# A nanobody against an EVE domain-containing protein

The starting design is a nanobody that rests all three of its CDR loops on an EVE domain-containing protein from Natranaerobius thermophilus. All structures and binding effects described here come from computation, not measurement.

Target: MYYIFIVNDYMLGDQVIPGKEIVDKLLNNNIWLFHSGTPNLKKIKPKDEAIIYIAGKGNRFFYANIIVEDQIKEYSLNMDIDDKFLDMFYLSCPIQVINIWSKPVYIHDIKEKLNFITDKKNYGLFFRQSTKIINKEDYHKIIEQGNNQN

Starting design: QVQLVESGGGSVQAGGSLRLSCAASGTVSDLYMVGWFRQAPGKEREGVAALIRPRGRAYYADSVKGRFTVSLDNAKNTVYLQMNSLKPEDTALYYCAAAKHPSPHYFDPSKYDYWGQGTQVTVSA

The predicted pose of the binder on its target:
Amino acid sequence: MYYIFIVNDYMLGDQVIPGKEIVDKLLNNNIWLFHSGTPNLKKIKPKDEAIIYIAGKGNRFFYANIIVEDQIKEYSLNMDIDDKFLDMFYLSCPIQVINIWSKPVYIHDIKEKLNFITDKKNYGLFFRQSTKIINKEDYHKIIEQGNNQN
Amino acid sequence: QVQLVESGGGSVQAGGSLRLSCAASGTVSDLYMVGWFRQAPGKEREGVAALIRPRGRAYYADSVKGRFTVSLDNAKNTVYLQMNSLKPEDTALYYCAAAKHPSPHYFDPSKYDYWGQGTQVTVSA
């Protein structure tokens, strides 16, 4: 299956962990984290592929793609991320990082080509969940754009 | 269905120690947050200690830091609260609570799904 994994800024009371900072730490450690309310937890399997989308003001781009290497299970190891975040995001799977695009694919540059975005004006409606299933055609359009720009 | 049963309460002089136990039964594998709360007469229920699984990180109210320790025995499905250097102001009905989901608001009673009936701790001067 093909997914978009969507990351926004994480709010910790008065503090904010930027979504890009979270993503960079996960990719550097070859791991992806989930909380118990993450959609599609039971569907995500080894060999599934995901594109990483960083949402929120100042971002709104596709940043990387990964392969899921093993089943999702409880995560108890430390990372250089706030402990309160790790308490909430206690599920994990190992990943293989395939691409990280230093020139990311901004949503405005590609949204007209993507079939899963049926309302181009209100494209944000299609990025309101933390995981989203997409078809192979849309997945590869994003990959090709990202690779062509880099 | 989860049941929580506290034990280990009692009377002790100031400076003494007590160990509270919270035995959990039922579908306990889905519990990712455990908290100890207390309520003194005429006061609101307040959080004392919390433990968040699976990493086992513990959090404490400022009034008990360095004196109280929360721990978990997974084999017995039992959570403990070791209370040392007890003070008269620690006198309260102590409750164990558990939740299916962790929360950064671990001292907010509304974040907990299951509650014990409480065990009395009385600390005399």

Residues are numbered sequentially along each chain, without an antibody scheme. In CDR1, Tyr32 meets the target's Glu74 and Tyr90. CDR2 presents Ile52, Arg55, Arg57 and Tyr59 to a helical stretch of the target bearing Asp83, Lys84 and Asp87. In CDR3, His101 hydrogen-bonds to target Ser36, while Pro102 and Pro104 lie against target Met88.

Each candidate is made from, and compared with, the best design so far, called the parent.

## CDR2 and the target's aspartates

With serine in place of Arg57, the nanobody's predicted grip on the target tightens. The arginine lies against target Asp83 and forms a salt bridge with it, whereas the serine hydrogen-bonds to target Asp87. A short polar side chain may cost less to hold still than a long, flexible one. This candidate becomes the parent.

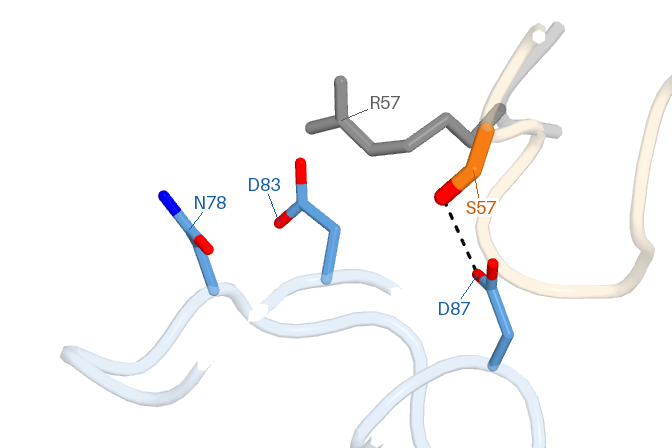
Serine in place of Arg57 near target Asn78, Asp83 and Asp87, with the old side chain gray, the new one orange and target residues blue. Dashes in these pictures mark polar contacts in a single prediction; the discussion ignores those that don't recur across predictions.

The candidate with glutamate in place of Arg53 is predicted to perform far worse than the parent. Arg53 only grazes target Asp87, and the mutant cannot be placed reliably on the target, so contacts explain little. Reversing a charge beside an acidic surface plausibly introduces repulsion. Arg53 stays.

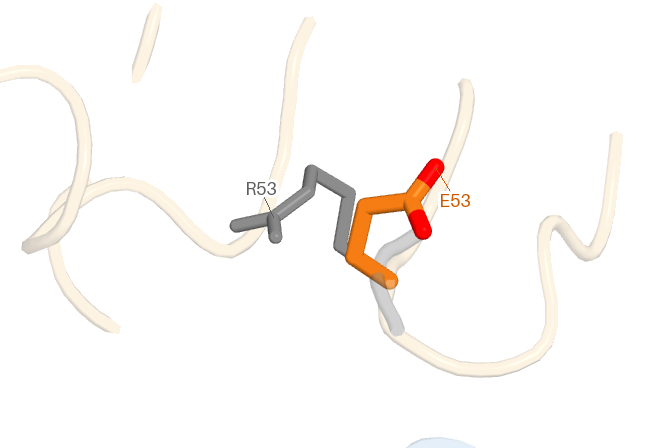
Glutamate in place of Arg53, laid onto the parent's pose, with no target residue near enough to draw.

Valine in place of Pro54, together with isoleucine in place of Ser57, is expected to make a far inferior binder. In the parent, the proline rests on target Glu74 and Tyr90, and the serine bonds to target Asp87; the candidate has no dependable binding position. Losing either the proline's rigidity or the serine's hydroxyl could be responsible, and neither mutation is kept.

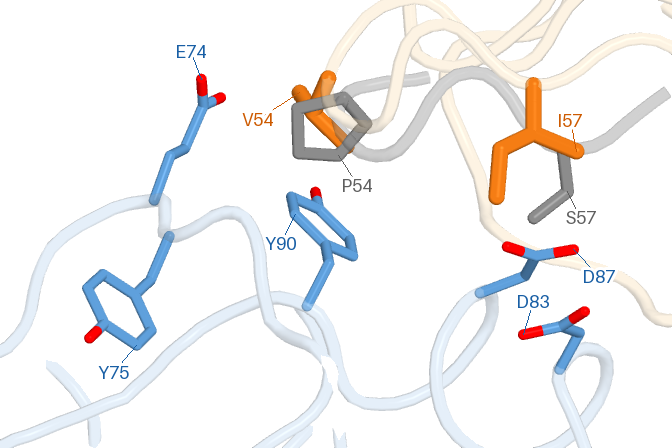
Valine in place of Pro54 and isoleucine in place of Ser57, with target Glu74, Tyr75, Asp83, Asp87 and Tyr90.

With glutamate in place of Arg55, the modelled grip loosens sharply. The arginine lies along target Ser76 and Leu86 and forms salt bridges with target Asp83 and Asp87. No trustworthy arrangement emerges for the mutant, probably because it sets a negative charge against those same carboxylates. The parent stands.

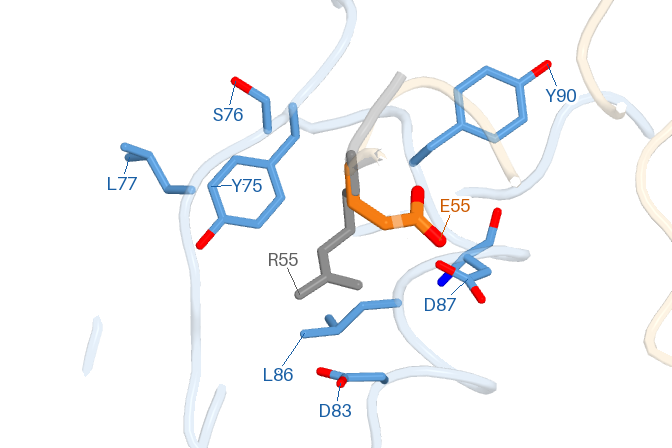
Glutamate in place of Arg55, laid onto the parent's pose among target residues including Ser76, Asp83, Leu86 and Asp87.

## The CDR1 and CDR3 contacts

Given phenylalanine in place of Tyr32, the nanobody is computed to perform worse against the target. The ring still lies against target Glu74 and Tyr90, but the hydrogen bond to Glu74 disappears with the hydroxyl. This suggests that the polar contact matters, and the mutation is dropped.

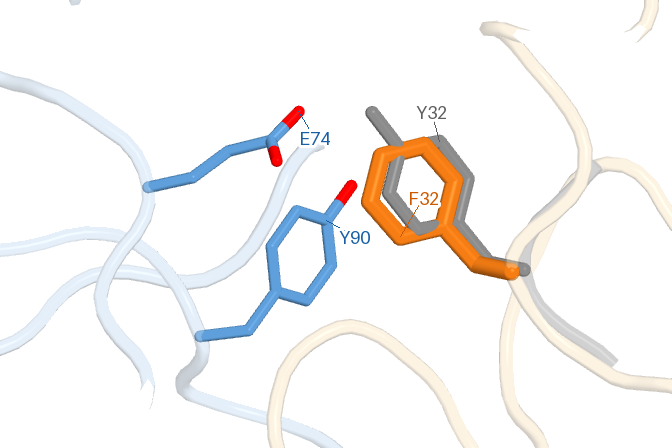
Phenylalanine in place of Tyr32, beside target Glu74 and Tyr90.

In predicted binding, leucine in place of Pro104 makes the candidate superior to its parent. Proline contacts only target Met88, while leucine also reaches target Tyr10 and Lys84. Elsewhere, binder Pro54 gains contact with target Ser76. The longer hydrophobic side chain probably buries more nonpolar surface, and it is carried forward.

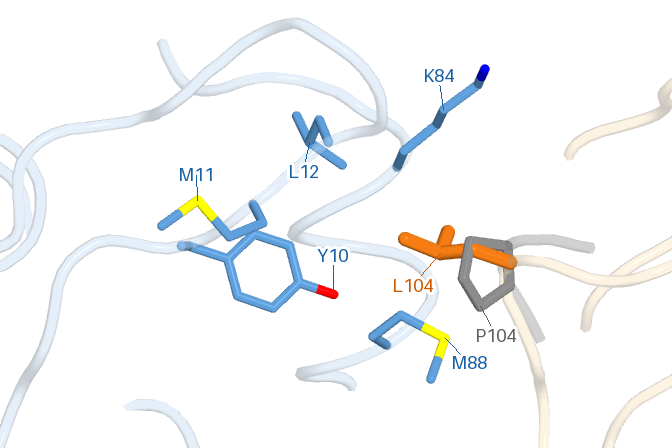
Leucine in place of Pro104, with target Tyr10, Met11, Leu12, Lys84 and Met88.

Alanine in place of Tyr32 loosens the predicted grip. Alanine still touches target Tyr90 but gives up both the packing and the hydrogen bond with target Glu74. Other contacts shift: binder His101 and Pro102 engage target His35, binder Arg55 settles against target Asp87, and binder Pro54 leaves target Ser76. The gains apparently fail to cover the losses, and the parent is retained.

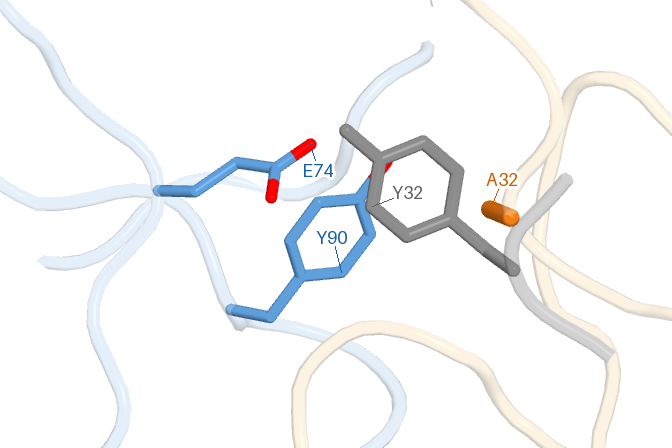
Alanine in place of Tyr32, beside target Glu74 and Tyr90.

## Polar side chains across the loops

The candidate with arginine in place of Ser57 and aspartate in place of Ser103 performs worse than the parent in the prediction. Arginine replaces serine's hydrogen bond with packing and salt bridges to target Asp83 and Asp87, while binder residue 103 merely brushes target Met88 before and after. These contacts do not explain the decline. It agrees with the earlier preference for Ser57, though the aspartate may contribute. Both mutations are discarded.

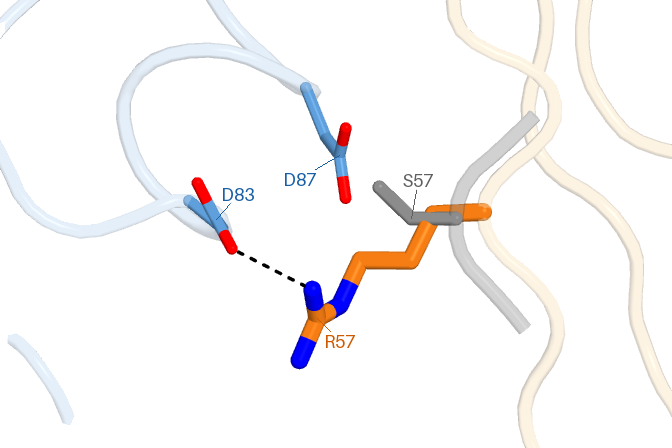
Arginine in place of Ser57, with target Asp83 and Asp87.

Histidine in place of Tyr32 is expected to make a superior binder. Like tyrosine, it hydrogen-bonds to target Glu74 and rests against that residue and target Tyr90. Binder Leu104 also picks up target Leu12. The unchanged local contacts leave the gain unexplained, although a smaller polar ring may fit more comfortably. His32 joins the parent.

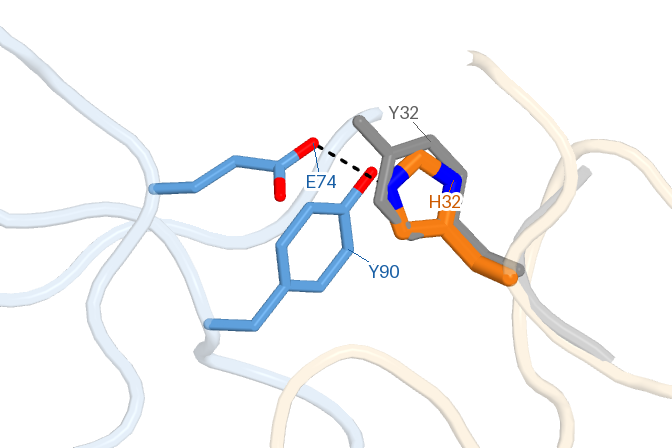
Histidine in place of Tyr32, beside target Glu74 and Tyr90.

With serine in place of Lys111, the computed grip neither tightens nor loosens appreciably. Neither side chain makes lasting contact with the target, which likely accounts for the indifference of this CDR3 position. The parent keeps its lysine.

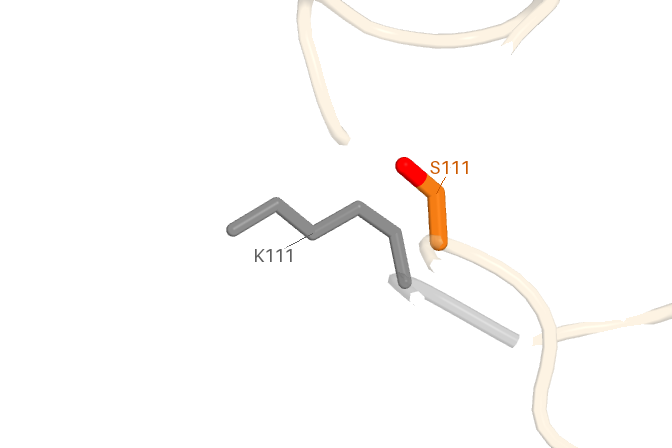
Serine in place of Lys111, with no target residue near enough to draw.

Against the target, the candidate with glycine in place of Ser57 is predicted to fare far worse than the parent. Glycine lacks the hydroxyl available for bonding to target Asp87, and the mutant's placement is uncertain. Added backbone freedom may also unsettle CDR2. Serine's advantage therefore seems to involve more than small size, and it stays.

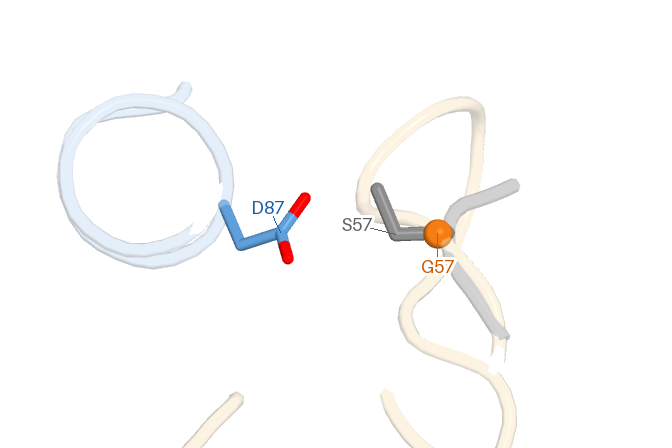
Glycine in place of Ser57, laid onto the parent's pose beside target Asp87.

## Around the target's Lys84 and its helix

Asparagine in place of Ser103, combined with phenylalanine in place of Tyr106, makes a binder predicted to surpass the parent. Residue 103 still only skims target Met88, but Phe106 settles against target Lys84, which the tyrosine scarcely reaches. Binder Leu104 loses contact with target Tyr10. The ring may benefit from lysine's hydrocarbon stem, though neither mutation can be credited alone. Both are carried forward.

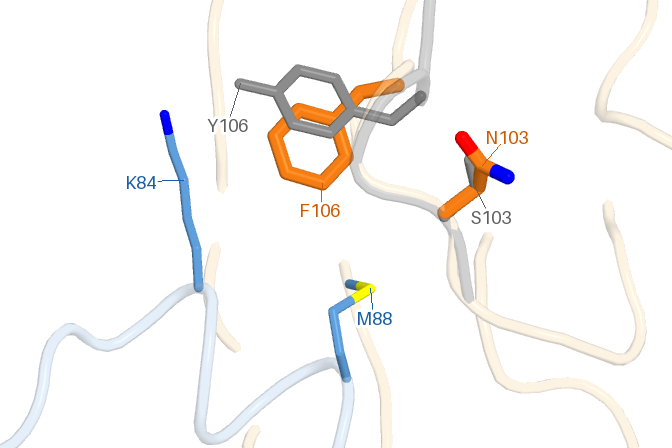
Asparagine in place of Ser103 and phenylalanine in place of Tyr106, with target Lys84 and Met88.

With isoleucine in place of Tyr59 and phenylalanine in place of Leu104, the modelled grip loosens greatly. In the parent, Tyr59 leans on target Lys84 and hydrogen-bonds to target Asp87, while Leu104 sits among target Leu12, Lys84 and Met88. The candidate yields no convincing complex. Loss of the tyrosine's contacts, crowding by the new ring, or both could be the cause, and the pair is dropped.

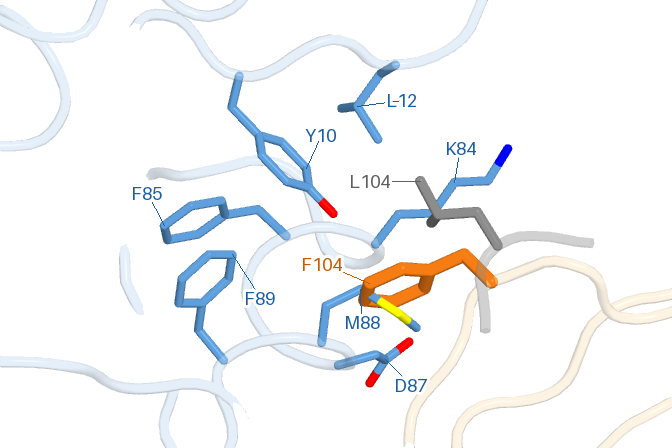
Phenylalanine in place of Leu104, laid onto the parent's pose among target residues including Tyr10, Leu12, Lys84 and Met88.

The candidate with only leucine in place of Tyr59 is computed to perform far worse than the parent. Leucine offers neither a flat ring for target Lys84 nor a hydroxyl for target Asp87, and no reliable binding position is found. Removing this tyrosine may thus be enough to explain the preceding result too. Tyr59 remains.

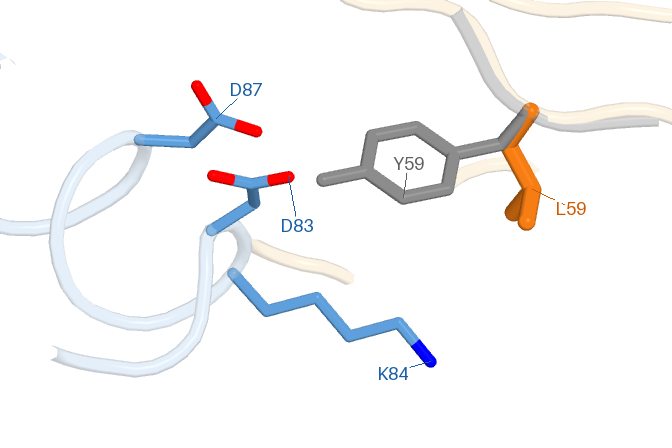
Leucine in place of Tyr59, laid onto the parent's pose near target Asp83, Lys84 and Asp87.

Serine in place of Phe106 makes the nanobody inferior in expected binding. The small polar side chain loses the contact with target Lys84 and finds no stable substitute. This supports a useful packing role for the ring, which is retained.

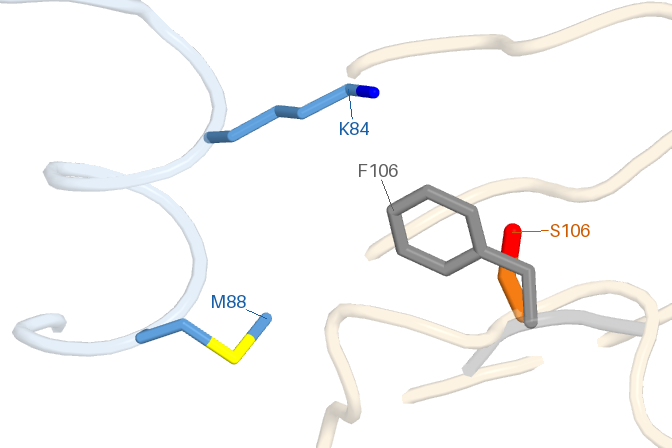
Serine in place of Phe106, with target Lys84 and Met88.

With tyrosine in place of Arg55, the predicted grip slackens severely. In this parent, the arginine pairs with target Asp83 and Asp87, lies against target Ser76 and Leu86, and hydrogen-bonds to target Asn78 and the backbone of target Leu77. The mutant cannot be positioned with confidence. Since a neutral ring fares badly, as glutamate does, the site appears to need arginine's positive charge, its hydrogen-bond donors, or both. Arg55 is kept.

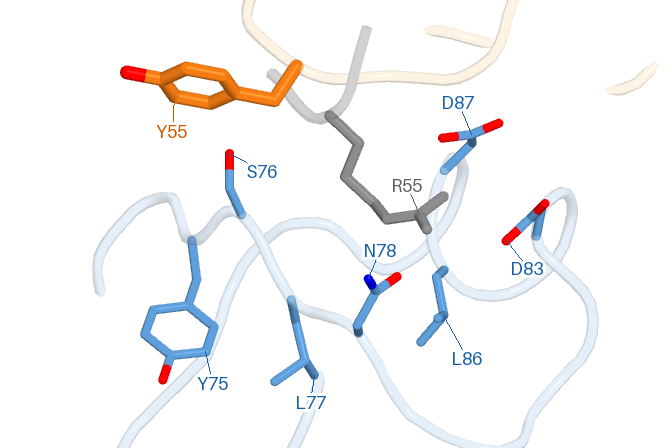
Tyrosine in place of Arg55, laid onto the parent's pose among target residues including Leu77, Asn78, Asp83 and Asp87.

## The interface as a whole

The best design overall carries His32, Ser57, Asn103, Leu104 and Phe106. It is predicted to bind far better than the starting design, and its interface is modelled with confidence.

Final design: QVQLVESGGGSVQAGGSLRLSCAASGTVSDLHMVGWFRQAPGKEREGVAALIRPRGSAYYADSVKGRFTVSLDNAKNTVYLQMNSLKPEDTALYYCAAAKHPNLHFFDPSKYDYWGQGTQVTVSA

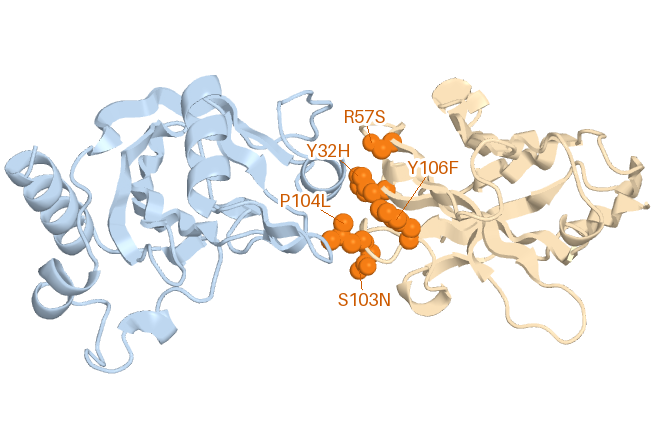
The final complex, with the target pale blue, the binder pale orange and side chains that differ from the start as orange spheres.

The predictions favor a CDR2 that answers the target's Asp83 and Asp87 with arginine at position 55, and supplies further hydrogen bonds to Asp87 from serine at 57 and tyrosine at 59. At binder position 32 they favor a ring able to hydrogen-bond to target Glu74, with histidine the best of those tried. In CDR3 they favor hydrophobic packing: leucine at 104 against target Leu12, Lys84 and Met88, and phenylalanine at 106 against that same lysine.

They disfavor glutamate at binder positions 53 and 55, tyrosine at 55, glycine at 57, aliphatic residues at 59, nonpolar residues at 32 and serine at 106. Charge matching alone is an incomplete guide: even beside the target's aspartates, position 57 is predicted to do better with serine than with arginine.